# Designing a minibinder for the G domain of Era

Target, the G domain of the GTPase Era from Mycobacterium tuberculosis: HSGFVCLVGRPNTGKSTLTNALVGAKVAITSTRPQTTRHAIRGIVHSDDFQIILVDTPGLHRPRTLLGKRLNDLVRETYAAVDVIGLCIPADEAIGPGDRWIVEQLRSTGPANTTLVVIVTKIDKVPKEKVVAQLVAVSELVTNAAEIVPVSAMTGDRVDLLIDVLAAALPA

Starting binder: MSAEDERLVKALERFLRERREEEVERYRAGVPLEEALEEFERRARPILKVGVRVLARGMIKDPSSIDRLKKAARENYEELRNA

Co-folded model of the target and the binder:
């Protein structure tokens, strides 16, 4: 299993912290490969059985830009560039318009061969009952999610499990 | 079953009951019973999926929790059918 993964979500969902935790867990070198694609490589997570190439998404890190037409183009470019999209939704905040906007863009523009995994981040910030409530809300909102995985990048909780889920979603 | 497992399972059971109650209200407002039953089944699925996921992810330890949730879903369905 080898392929490209990007993390998306509204600001402050823990994407950067999670990217660092994923890379640190299985470290390959960040930014040592040539940047010959449209998307910068953030890092490579690998083992004997898989290779996950983490890439940045142009502009999806800032979903509140005033250029809505450019955001739609960036969503399409993201789908074309990656095998798996990891949508980050934090456990400690209610699902809001920004989350719903991203979900709708992913639903309306996604090619059939790109897999969507929802990552419920920041589970260390709330009691487990609230994590469960958020998992129910996410399961109801994102009906096309192949998997939903709760994690804490801060504590490392379930990060190895997330790596396994992402790797399993990659093409052989 | 631990006290933590019990709390998490009860939270999922509460979501199932809430979905039933909402469909009872729709039925009483004139929605055909068969439609309300179909909608309850559709809404129960993501809740049951969360149950399976939290067990697989180690948030709930006792595997009997899944049978308990399936039983709760069936009971809520029957209560709606008899509403």
């Amino acid at each position: 299993h080898s392929g490209f993964v990007c993390l998306v979500g509204r600001p402050n969902t823990g994407k950067s912290t999670l990217t660092n935790a994923l890379v640190g867990a299985k470290v390959a070198i960040t930014s040592t490969r040539p940047q010959t694609t449209r998307h910068a490589i953030r890092g490579i997570v690998h083992s004997d059985d898989f290779q996950i190439i983490l890439v940045d998404t142009p502009g999806l890190h800032r979903p509140r830009t005033l250029l809505g037409k450019r955001l739609n183009d960036l969503v399409r470019e993201t789908y074309a560039a990656v095998d798996v999209i990891g949508l980050c939704i934090p456990a400690d905040e209610a699902i809001g318009p920004g989350d719903r906007w991203i979900v709708e863009q992913l639903r309306s523009t996604g090619p059939a061969n790109t897999t969507l995994v929802v990552i419920v981040t920041k589970i260390d910030k709330v009691p487990k009952e609230k994590v469960v409530a958020q998992l129910v809300a996410v399961s109801e909102l994102v009906t096309n999610a192949a998997e939903i995985v709760p994690v804490s990048a801060m504590t490392g909780d379930r990060v190895d499990l997330l790596i396994d889920v992402l790797a399993a979603a990659l093409p052989a | 079953m631990s006290a933590e497992d019990e709390r998490l399972v009860k939270a999922l059971e509460r979501f199932l009951r809430e979905r039933r109650e909402e469909e009872v209200e729709r039925y009483r407002a004139g929605v055909p019973l068969e439609e309300a039953l179909e909608e309850f089944e559709r809404r129960a699925r993501p809740i049951l999926k969360v149950g399976v996921r939290v067990l697989a992810r180690g948030m709930i330890k006792d595997p009997s929790s899944i049978d308990r949730l399936k039983k709760a879903a069936r009971e809520n369905y029957e209560e709606l059918r008899n509403a």

The site is a hydrophobic patch on a target helix, including Val132, Leu135 and Val136, bordered by charged Lys128, Glu129 and Glu140. Beside it lie a strand running from Glu147 to Pro150, a loop bearing Arg158, and helical Leu161. The binder has 83 residues, so every number above 100 belongs to the target.

The binder's first helix lays Leu8, Leu12 and Phe15 on the patch, while Glu4, Arg7 and Arg19 pair with the bordering charges. Its second helix adds Val50 and reaches toward the strand. All structures and binding effects here are computed, not measured.

## Step 1. Positions 46 and 53

What happens when we mutate proline 46 to lysine and arginine 53 to lysine, both in the second helix?

Prediction: The design ranks far worse than the start, which remains the running best. Pro46 rested against target Ser139 and Glu140, with a backbone hydrogen bond to Ser139, while Arg53 formed a salt bridge with Glu147 and touched Ile148. The variant cannot be placed reliably on the target, so contacts cannot tell us which mutation matters.

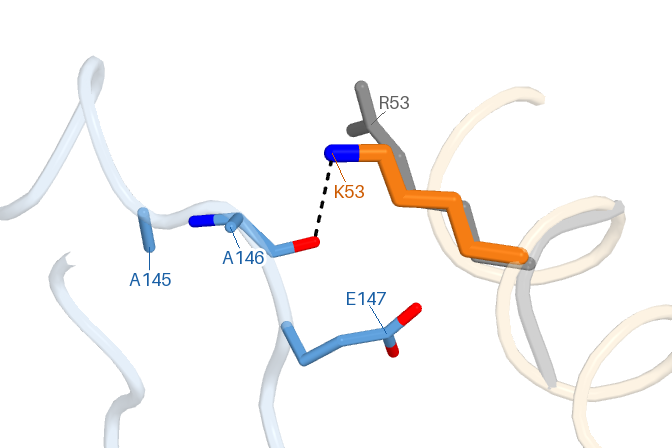
Arginine 53 to lysine near target Ala145, Ala146 and Glu147, with the old binder overlaid on the new pose (old side chain gray, new orange, target blue). Throughout, dashed lines are the polar contacts of just the one model drawn; the description keeps to bonds found in a majority of the models.

## Step 2. Position 46

How about proline 46 to aspartate alone?

Prediction: The modelled interface deteriorates, and we keep the start. Aspartate only grazes Ser139 and Glu140, and the backbone hydrogen bond disappears. Binder Arg7 and Leu8 also lose their packing against Glu129 and Val132, respectively. A negative charge beside Glu140 is plausibly unwelcome.

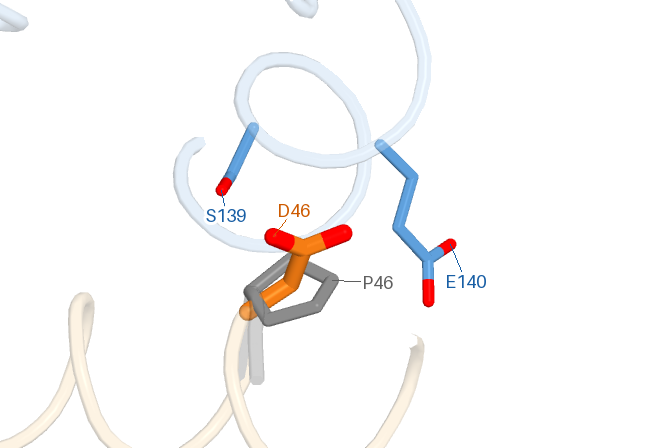
Proline 46 to aspartate, beside target Ser139 and Glu140.

## Step 3. Position 65

What does serine 65 to alanine do in the third helix?

Prediction: This variant ranks better and becomes the running best. Neither residue makes steady contact with the target, so the interface offers no explanation. Alanine favors helices more than serine does and may steady the binder's fold.

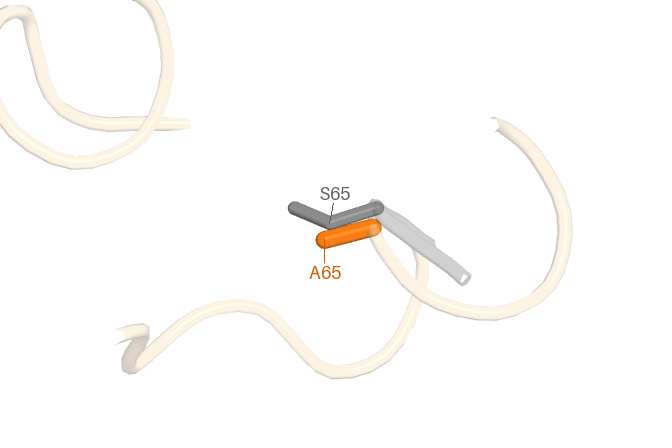
Serine 65 to alanine, with no target residue near enough to draw.

## Step 4. Positions 15 and 57

Suppose we change phenylalanine 15 to methionine in the first helix and arginine 57 to tyrosine in the second. Which way does the ranking move?

Prediction: The modelled interface improves, and both mutations carry forward. Met15 covers Ala133 and Val136, as phenylalanine did. Tyr57 replaces arginine's salt bridge to Glu147 with a hydrogen bond, keeping the Leu161 contact and the backbone hydrogen bond to Arg158. It also bonds to the Ile148 backbone and lies against Val149 and Pro150.

Elsewhere, binder Ile47 meets Val136, while Pro46 loses its bond to Ser139. Broader coverage of the strand may help, but we cannot credit either mutation separately.

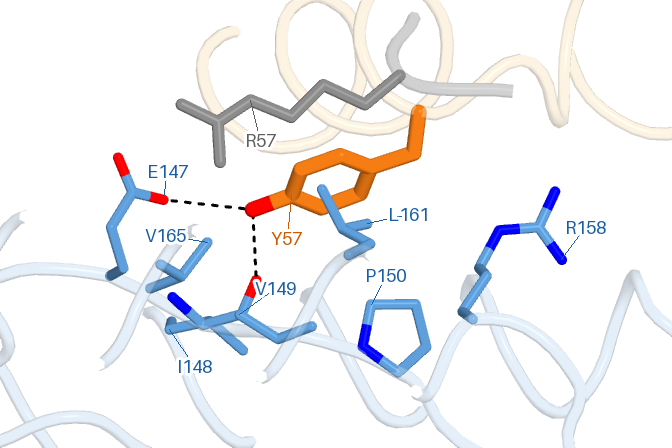
Arginine 57 to tyrosine, with target Glu147 through Pro150, Arg158 and Leu161.

## Step 5. Position 59

How does the loop after the second helix respond to methionine 59 to tyrosine?

Prediction: The design ranks slightly worse, so Met59 stays. The ring retains methionine's contacts with Lys128 and Val131 and extends to Pro150 and Arg158. Binder Arg53 gains a hydrogen bond to Ser139, but Tyr57 loses its own to Glu147. Perhaps the bulkier residue disturbs its neighbor enough to offset the added packing.

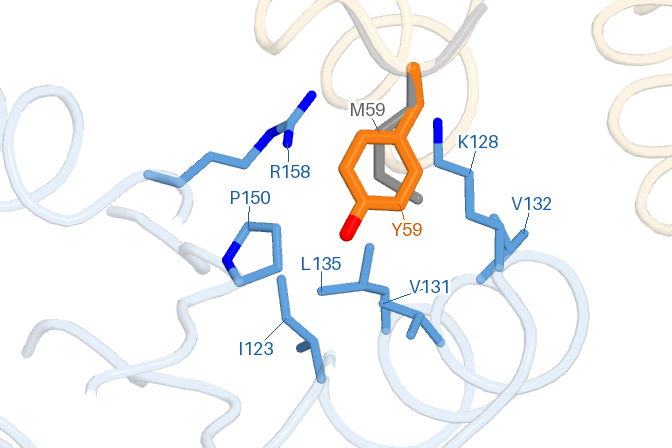
Methionine 59 to tyrosine, among target Lys128, Val131, Pro150 and Arg158.

## Step 6. Positions 46, 51, 53 and 57

What follows from proline 46 to lysine, glycine 51 to alanine, arginine 53 to lysine and tyrosine 57 to arginine, all in the second helix?

Prediction: The ranking is essentially unchanged, and the running best stands. Lys46 still touches Glu140 and hydrogen-bonds to the Ser139 backbone, while position 51 remains off the interface. Lys53 keeps the Glu147 salt bridge but leaves Ile148, and Arg57 trades packing on Val149 and Pro150 for a bridge to Glu147. Binder Arg43 also pairs with Glu140.

These same two lysines fared very poorly in step 1, so their effect appears to depend on the surrounding sequence.

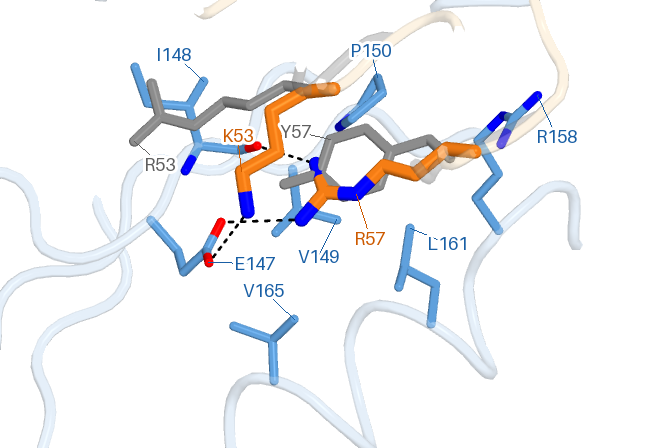
Tyrosine 57 to arginine and arginine 53 to lysine, near target Glu147 through Pro150 and Arg158.

## Step 7. Positions 8, 12, 15 and 53

Now take leucine 8 to asparagine, leucine 12 to glutamine, methionine 15 to tryptophan and arginine 53 to leucine. What do you expect?

Prediction: The modelled interface deteriorates sharply, and none is kept. No dependable pose emerges. Previously, both leucines covered Val132, Met15 covered Ala133 and Val136, and Arg53 paired with Glu147. Polar amides probably suit the hydrophobic patch poorly, tryptophan may crowd it, and leucine cannot form a salt bridge, though these effects cannot be separated.

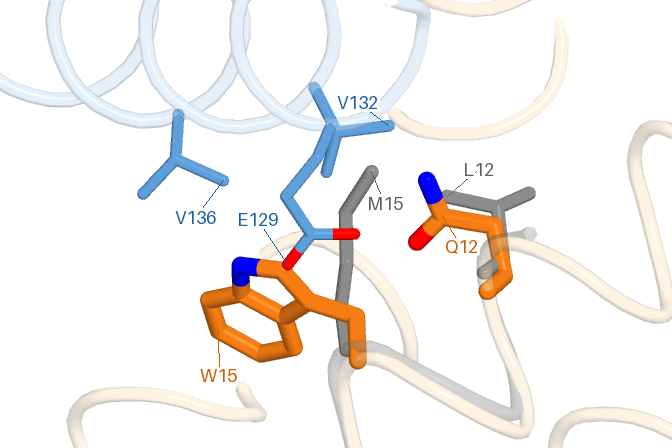
Methionine 15 to tryptophan and leucine 12 to glutamine near target Glu129, Val132 and Val136, with the old binder overlaid on the new pose.

## Step 8. Position 32

Does proline 32 to aspartate, in the loop between the first two helices, matter?

Prediction: It ranks about the same, and Pro32 is retained. Neither residue steadily touches the target. Binder Arg53 loses its Ile148 packing and Tyr57 its Glu147 hydrogen bond without evident cost, suggesting that losing this bond does not by itself explain step 5.

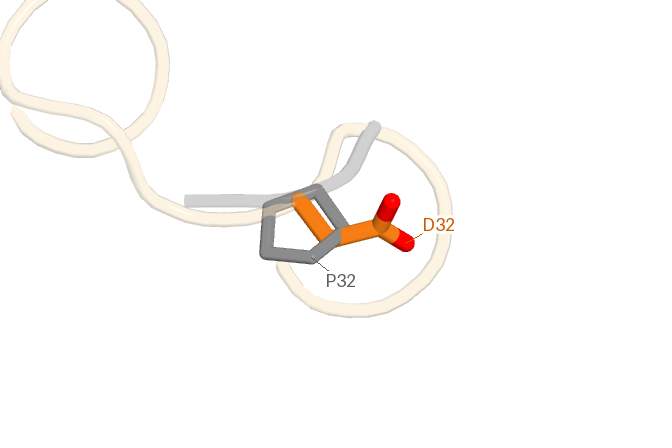
Proline 32 to aspartate, with no target residue close enough to show.

## Step 9. Positions 15, 33, 53 and 57

Where do methionine 15 to isoleucine, leucine 33 to serine, arginine 53 to isoleucine and tyrosine 57 to isoleucine take us?

Prediction: The variant ranks far worse and is set aside. Its placement is too uncertain to read contacts. Isoleucines at 53 and 57 cannot reproduce the former polar bonds to Glu147. Branching at 15 could also alter packing on Val136, and Leu33, which had no steady target contact, may support the fold. Any of these could contribute.

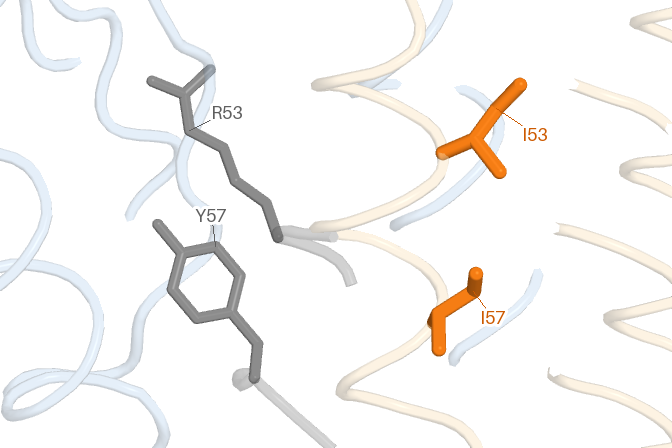
Tyrosine 57 to isoleucine and arginine 53 to isoleucine, with the old binder overlaid on the new pose and no target residue near enough to draw.

## Step 10. Positions 11, 53, 54 and 57

What if we combine alanine 11 to valine, arginine 53 to lysine, valine 54 to alanine and tyrosine 57 to arginine?

Prediction: The modelled interface improves slightly, giving a new running best. In the first helix, Val11 reaches Glu129, which alanine did not steadily touch. Ala54 gives up valine's faint contact with Val132 and Leu135. As in step 6, Lys53 and Arg57 both form salt bridges to Glu147 while surrendering packing along the strand. That earlier combination was neutral, so Val11 or Ala54 may contribute, but neither is tested alone.

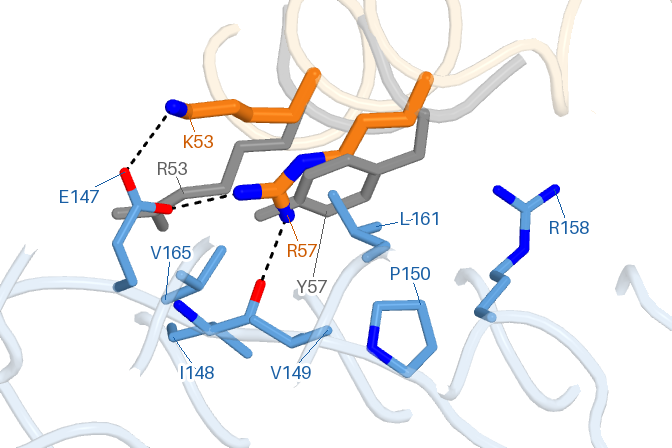
Tyrosine 57 to arginine and arginine 53 to lysine, beside target Glu147 through Pro150 and Leu161.

## Step 11. Positions 11, 45, 53 and 57

How do valine 11 to leucine, arginine 45 to asparagine, lysine 53 to arginine and arginine 57 to isoleucine fare together?

Prediction: They rank worse, leaving the running best in place. Leu11 adds contact with Val132, and position 45 stays off the interface. Arg53 bonds to the backbone of Ala145 and Ala146 and lies against Glu147 and Ile148. Ile57 touches Pro150 and Leu161 but drops the Ile148 hydrogen bond. Neither forms a salt bridge with Glu147, a loss that may outweigh the new packing.

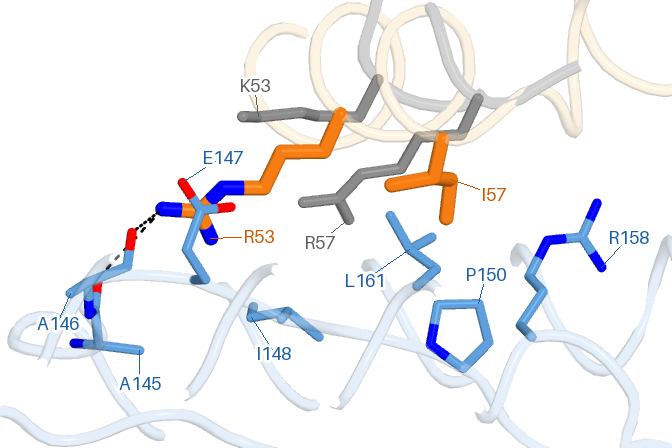
Arginine 57 to isoleucine and lysine 53 to arginine, with target Ala145 through Ile148, Pro150 and Leu161.

## Step 12. Positions 15, 46, 53 and 57

And methionine 15 to leucine, proline 46 to leucine, lysine 53 to threonine and arginine 57 to isoleucine?

Prediction: The modelled interface deteriorates slightly, so these are dropped. Leu15 keeps Val136 but loses Ala133. Thr53 merely brushes Ile148, and Ile57 sits against Pro150, Arg158 and Leu161, again leaving Glu147 without its salt bridges. New packing may soften the loss: Leu46 against Ser139, Val11 against Ala133, and Met59 against Lys128 and Val131.

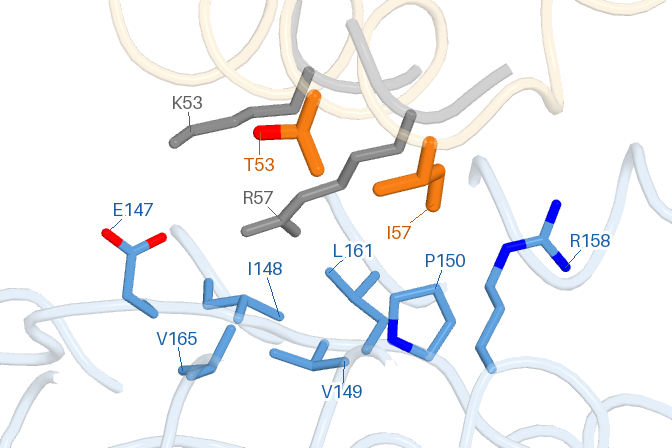
Arginine 57 to isoleucine and lysine 53 to threonine, near target Glu147 through Pro150 and Arg158.

## Step 13. Positions 7 and 57

What comes of arginine 7 to histidine, in the first helix, with arginine 57 to tryptophan?

Prediction: The pair ranks worse and is not carried forward. His7 still touches Glu129, but a hydrogen bond replaces the salt bridge, which binder Arg14 now supplies. Trp57 adds packing against Leu135 and Pro150 while losing the Glu147 bridge and Ile148 hydrogen bond. Extra hydrophobic contact seemingly fails to repay the polar losses, though either mutation could be responsible.

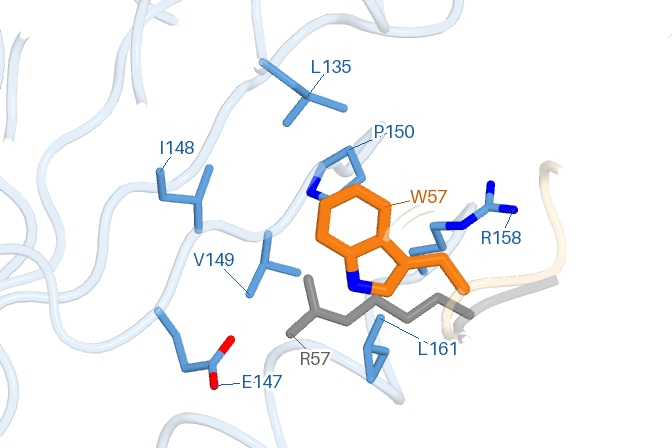
Arginine 57 to tryptophan, among target Leu135, Glu147, Pro150 and Leu161.

## Step 14. Position 46

What is the effect of proline 46 to alanine?

Prediction: The ranking holds about level, and Pro46 stays. Proline rested against Glu140, whereas alanine only skims it and Ser139. Binder Arg43 gains a salt bridge to Glu140, which may compensate.

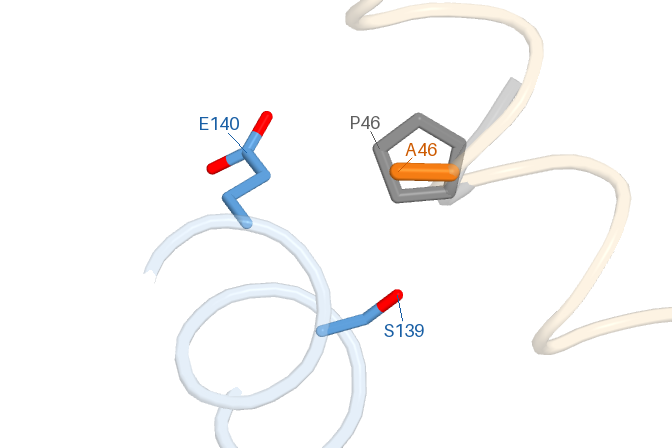
Proline 46 to alanine, beside target Ser139 and Glu140.

## What this target wants

The overall best is the design from step 10: MSAEDERLVKVLERMLRERREEEVERYRAGVPLEEALEEFERRARPILKVGVKALARGMIKDPSAIDRLKKAARENYEELRNA

It carries Val11, Met15, Lys53, Ala54 and Ala65, ranks far better than the start, and has a confidently predicted interface.

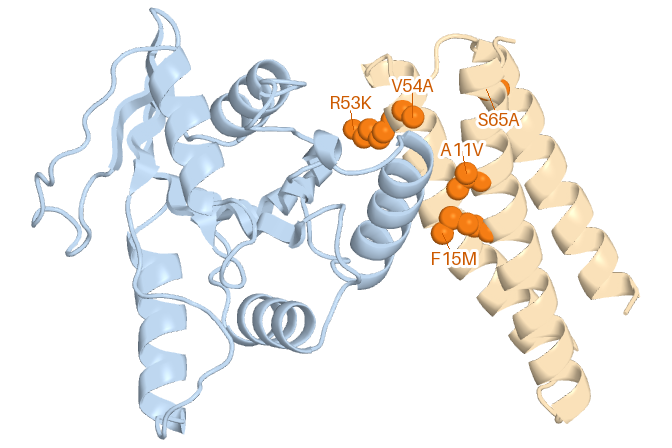
The final complex, with the target pale blue, the binder pale orange and side chains that differ from the start as orange spheres.

The predictions favor medium-sized hydrophobic side chains along the target helix: Leu8 and Val11 at its charged edge, Leu12 on Val132, and Met15, Ile47 and Val50 around Val136. Complementary charges frame them, with Glu4 facing Lys128, Arg7 facing Glu129 and Arg19 facing Glu140.

At the strand, they favor polar partners for Glu147: lysine or arginine at 53, and arginine or tyrosine at 57, either of which can also bond to the Ile148 backbone and touch Leu161. Position 46 accepts proline or alanine, and away from the interface, alanine is preferred to serine at 65.

They disfavor aspartate at 46 and, mildly, tyrosine at 59. On the evidence of combined mutations, they also argue against polar residues at 8 and 12, and against trading Glu147's partners for hydrophobic packing.